Client: The target is bacterial acyl carrier protein: MSDLKYELKKLIIEECEKDCKIEDIKDDEPLFGPDSVLELDSMDALQISMAIHKKYGLKTTDSKELRKIMESINTMEEYLRNNA

The starting nanobody is: QVQLQESGGGLVQPGGSLRLSCAASGFPIFFFNLSWVRQAPGEGREWVSYIIIVLDLIYYADSVKGRFTIARDNVKNTLYLLMDSLKSDDTAVYYCARKTRSTNISTDVVDADVWGQGTQVTVSS

Consultant: Every structure and every effect on binding here comes from computed models of the complex, not from measurement.

Client: Numbering each chain sequentially, characterise the effect of the binder changes I53V and I58K on binding.

Consultant: Favourable: predicted binding improves, and this becomes the parent for the next step. In CDR2, V53 keeps the backbone hydrogen bond to target S42, while position 58 has no lasting contact before or after. Nearby, binder L57 gains packing against target F32. That may help, but neither change can be credited alone.

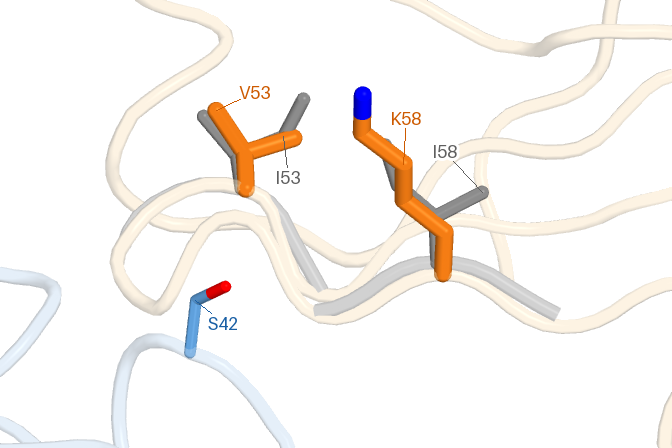
I53V and I58K near target S42, with old side chains gray, new ones orange and the target's residues blue. Only one of the repeated predictions is pictured each time, with dashes for its possible hydrogen bonds; the text follows the consensus of the predictions, so the two can differ.

Client: Would R101I be expected to strengthen the binder's grip?

Consultant: No, the predicted grip is far weaker, so the parent stays. R101 in CDR3 forms salt bridges with target D41 and D44 and rests against M43. With isoleucine, the binder has no reliable placement. The likely reason is that a short, neutral hydrocarbon cannot pair with those acids.

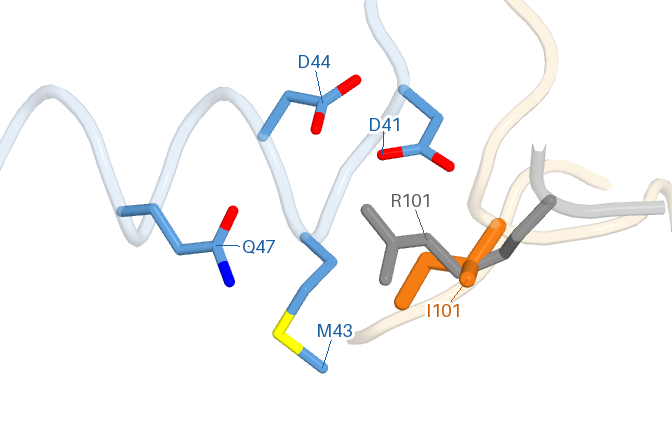
R101I laid onto the parent's pose, with target D41, M43, D44 and Q47.

Client: Could F30S with I105G give a tighter modelled hold?

Consultant: Yes, a tighter hold is predicted, and both carry forward. In CDR1, F30 lies against target L46, whereas serine only grazes S42 and L46. In CDR3, glycine gives up I105's packing with target C20 and V37. Binder T103 also loses its backbone bond to target D19, and binder L57 its contact with target F32. These losses do not explain the improvement.

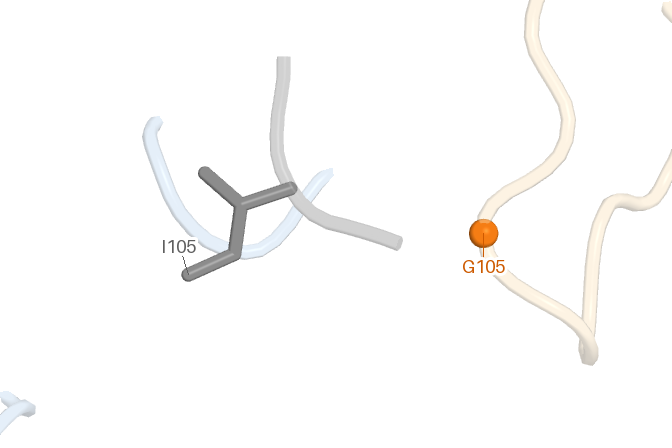
I105G, with the old binder laid onto the new pose and no target residue close enough to draw.

Client: How would you characterise the effect of D56S?

Consultant: Unfavourable: computed binding suffers badly, and D56 stays. This CDR2 residue has a backbone hydrogen bond with target R67, and the serine variant finds no dependable pose. Serine has the same backbone, so that bond alone is no explanation. Perhaps the negative charge suits the nearby arginine, or aspartate helps shape the loop.

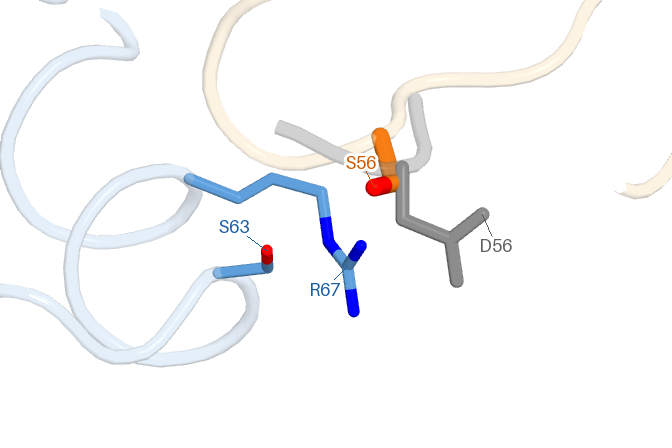
D56S laid onto the parent's pose, with target S63 and R67.

Client: Would Y50T with Y59L strengthen the modelled grip?

Consultant: No, the pair is predicted to weaken it greatly and is dropped. Both CDR2 tyrosines lie against a target loop, Y50 at P34 and Y59 at G33 and P34. Without them, the complex cannot be modelled with confidence. Flat rings often sit well on glycine and proline, which may be what is lost, though either change could be responsible.

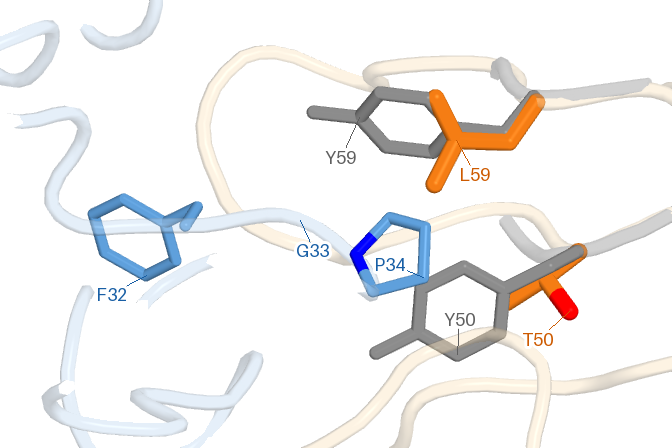
Y50T and Y59L laid onto the parent's pose, with target F32, G33 and P34.

Client: Could L34M tighten the predicted hold?

Consultant: Yes, the computed hold is tighter, making this the new parent. Neither leucine nor methionine at this CDR1 position touches the target steadily. Hydrogen bonds around target S42 shift, however: binder S30 gains a backbone bond, binder F32 and V53 lose theirs, and binder N33 loses its bond to the S42 side chain. Methionine may act indirectly, by altering how the loop is supported.

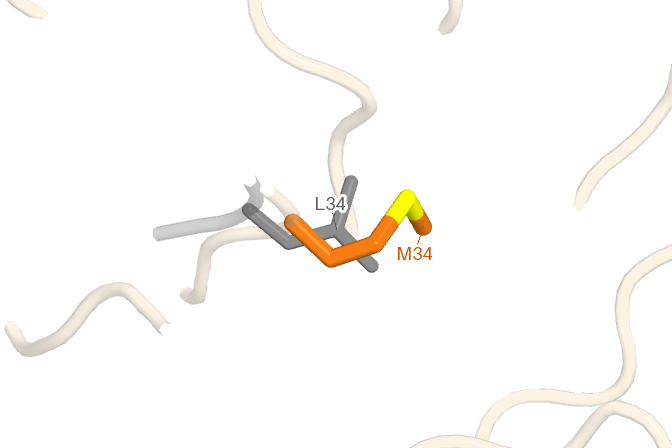
L34M, with no target residue close enough to draw.

Client: Characterise what L55W does to binding.

Consultant: Strongly unfavourable: predicted binding falls a long way, so leucine stays. L55 in CDR2 nestles among target F32, A45, L66 and R67, with a backbone bond to R67. Tryptophan keeps all that and reaches target M70, but binder V54 and framework R72 lose their hydrogen bonds to target S63. Despite some gains elsewhere, the bulky ring may be nudging the binder out of its seat.

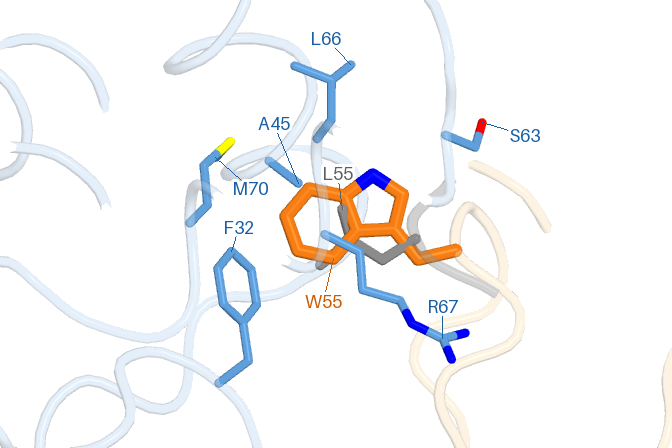
L55W with target F32, A45, S63, L66, R67 and M70.

Client: Would N33T be expected to firm up the grip?

Consultant: No, it weakens the modelled grip, and the parent stands. N33 in CDR1 packs against target D41 and hydrogen-bonds to the backbone of S42. Threonine only brushes those residues, probably because its polar group has less reach. New contacts elsewhere, including binder I52 against target D41, apparently do not compensate.

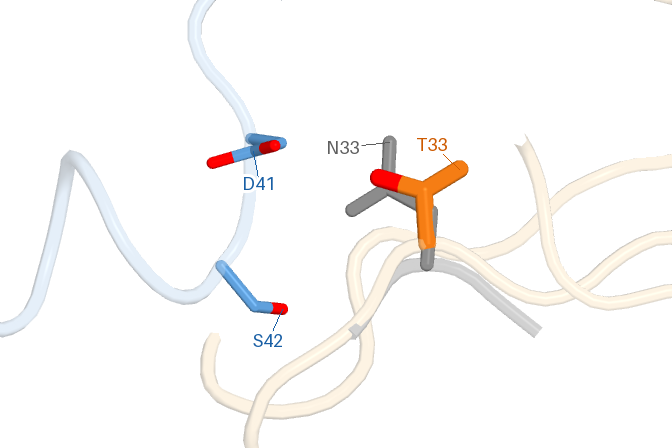
N33T with target D41 and S42.

Client: Could F31I with V54L give a tighter computed hold?

Consultant: No, a looser hold is predicted, and neither is kept. In CDR1, isoleucine retains F31's backbone bond and packing with target M43 but loses L46. In CDR2, leucine keeps V54's backbone bonds to target S42 and S63 and its packing with S42 and L46, adding A45. The cost could come from the missing ring, the larger residue at 54, or both.

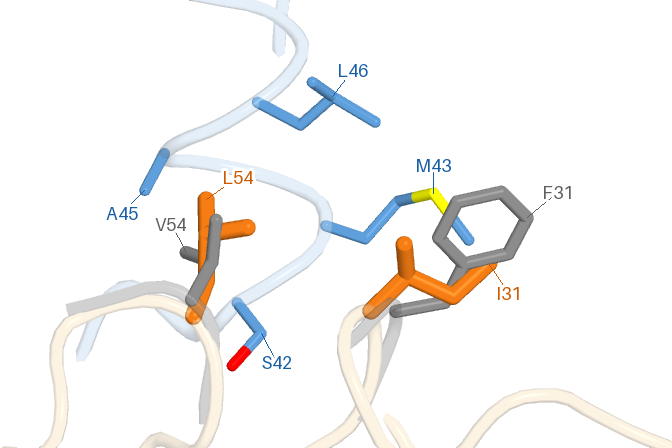
F31I and V54L with target S42, M43, A45 and L46.

Client: Characterise the combined effect of N33Q and L55Y.

Consultant: Unfavourable: binding is expected to suffer severely, so the parent is unchanged. No trustworthy pose emerges, leaving no new contacts to read. Glutamine may be too long for N33's bond to the target S42 backbone, and tyrosine may crowd L55's place between target F32 and L66. Both ideas fit the earlier single changes, but this step cannot separate them.

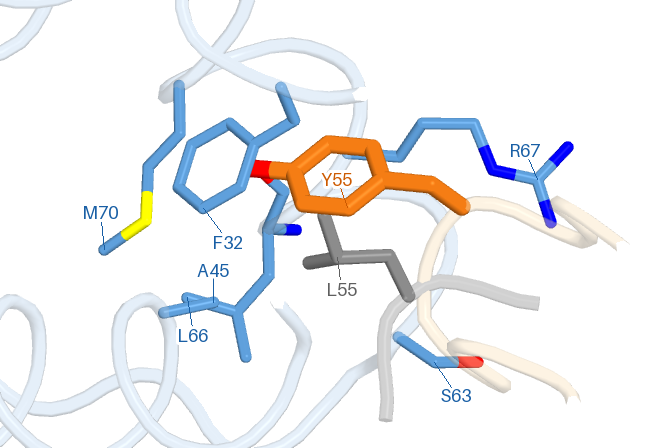
L55Y with target F32, A45, S63, L66, R67 and M70.

Client: Would F31Y with V53T strengthen the predicted grip?

Consultant: No, computed binding stays roughly where it was, and the parent is retained. Like phenylalanine, tyrosine lies against target M43 and L46 and keeps the backbone bond to M43. Binder position 53 only skims target S42, as valine or threonine. Both changes largely preserve shape, and the hydroxyls seem to add nothing.

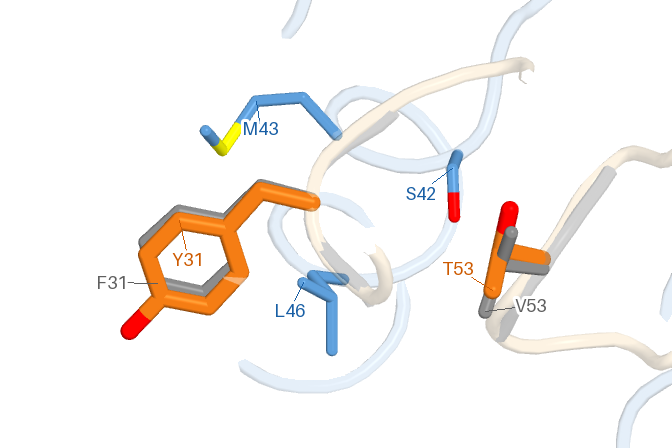
F31Y and V53T with target S42, M43 and L46.

Client: Could F31W with G105A tighten the modelled hold?

Consultant: No, the predicted hold stays similar, and neither carries forward. Tryptophan keeps the bond and packing with target M43 but loses L46. In CDR3, G105 only grazes target E39, and alanine is just as marginal at L38 and E39. Contact between binder position 31 and target L46 therefore looks dispensable here.

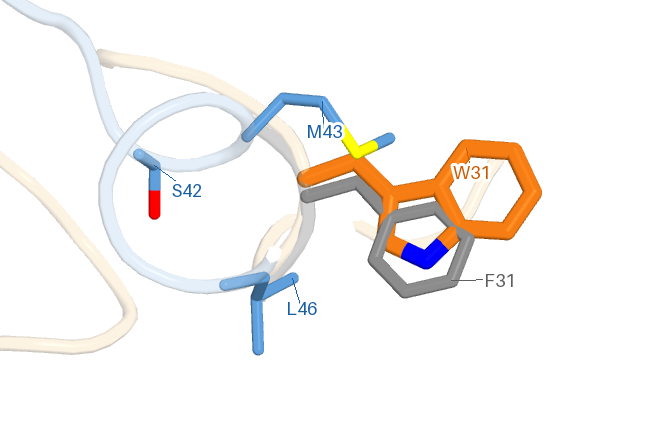
F31W with target S42, M43 and L46.

Client: How would you characterise F31L together with T100L?

Consultant: Unfavourable: modelled binding suffers, and the pair is set aside. L31 keeps the contacts with target M43 and loses L46, while CDR3 position 100 has no stable contact either way. Tryptophan also loses L46 without evident cost, so a preference for an aromatic ring at 31 fits better. That remains tentative, because each change at 31 comes paired with another.

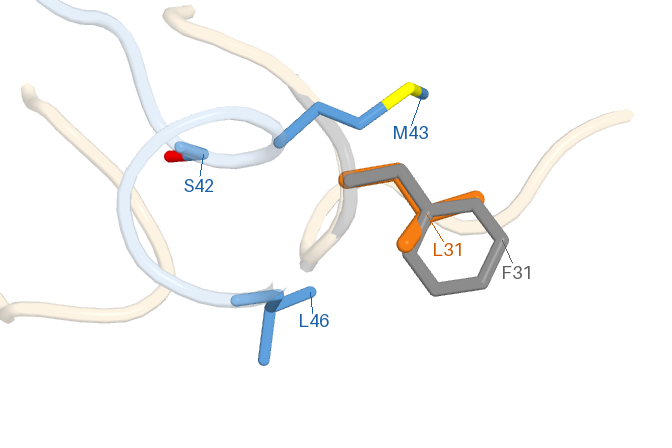
F31L with target S42, M43 and L46.

Client: Would Y59H be expected to strengthen the grip?

Consultant: No, predicted binding is about level, so Y59 remains. Histidine covers target G33 and P34 as tyrosine does. This suggests that a flat ring is enough at this CDR2 position, with no need for the tyrosine hydroxyl.

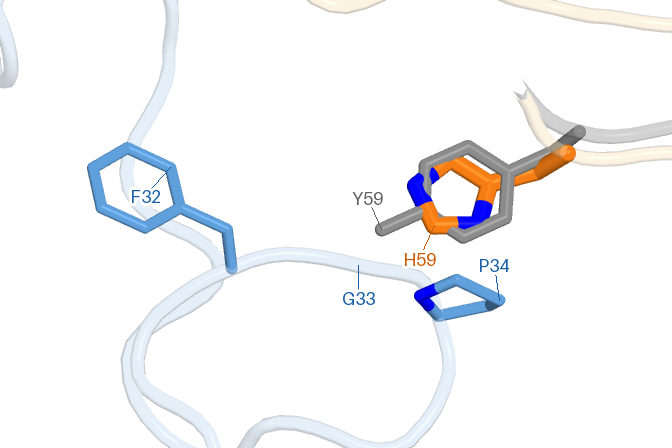
Y59H with target F32, G33 and P34.

Client: Could G105D give a tighter predicted hold?

Consultant: No, the computed hold is much the same, and glycine stays. Either residue makes only glancing contact with target E39. Two acids might repel, but this CDR3 position seems too loosely engaged for the charge to matter.

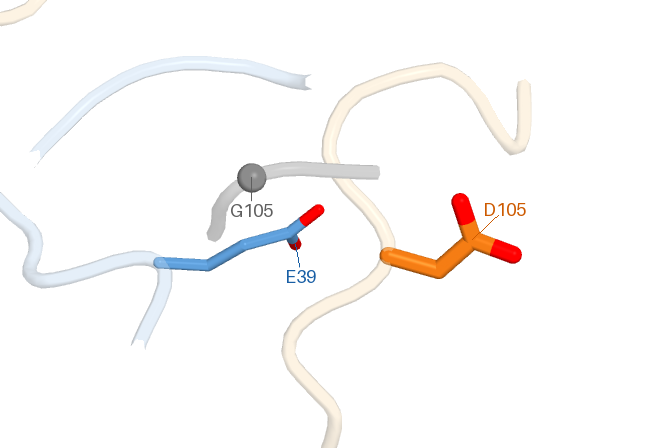
G105D near target E39, with the old binder laid onto the new pose.

Client: Characterise the effect of L57E on binding.

Consultant: Unfavourable: predicted binding drops sharply, and L57 is kept. This CDR2 leucine leans on target R67, and the glutamate variant cannot be placed with any certainty. An acid beside arginine might suggest a salt bridge, but arginine also has a hydrocarbon stem, and this spot probably needs nonpolar packing.

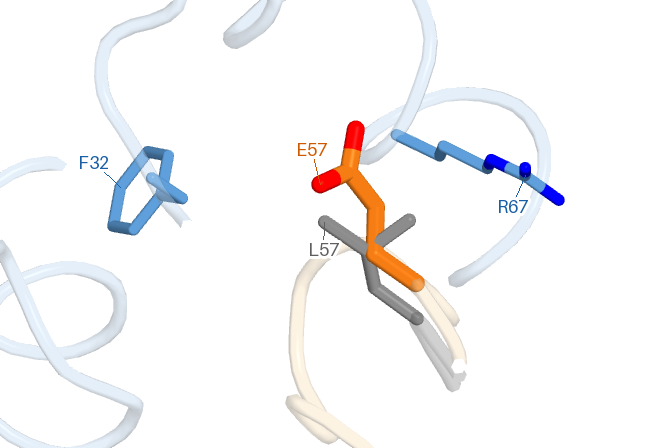
L57E laid onto the parent's pose, with target F32 and R67.

Client: Which design ranks highest overall?

Consultant: The one carrying F30S, L34M, I53V, I58K and I105G. Its predicted binding is far better than the start's, and its interface is modelled with confidence. Its sequence is: QVQLQESGGGLVQPGGSLRLSCAASGFPISFFNMSWVRQAPGEGREWVSYIIVVLDLKYYADSVKGRFTIARDNVKNTLYLLMDSLKSDDTAVYYCARKTRSTNGSTDVVDADVWGQGTQVTVSS

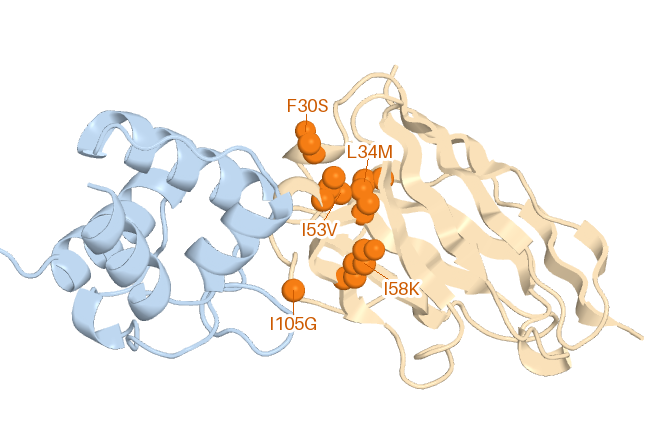
The whole final complex, target pale blue and binder pale orange, with side chains that differ from the start as orange spheres.

Client: What does this target want from a binder?

Consultant: The predictions favour a binder centred on target residues D41 to L46. That means a long, positive side chain at binder 101 for target D41 and D44, asparagine at 33 for the target S42 backbone, and probably an aromatic at 31 against target M43. Binder I52 and V54 add compact nonpolar packing around target S42.

Alongside that patch, they favour leucine at binder 55 among target F32, A45 and L66, with aspartate at 56 and leucine at 57 by target R67. Rings at binder 50 and 59 appear to suit the target loop around P34, and histidine serves at 59. Methionine is favoured at binder 34 without steady contact, while 105 tolerates glycine, alanine or aspartate.

They argue against replacing binder R101 with a hydrocarbon, trading N33 or D56 for a small hydroxyl residue, putting a large ring at 55 or an acid at 57, and removing the rings at 50 and 59 together. In these models, matching each site's size and chemistry counts for more than adding contacts.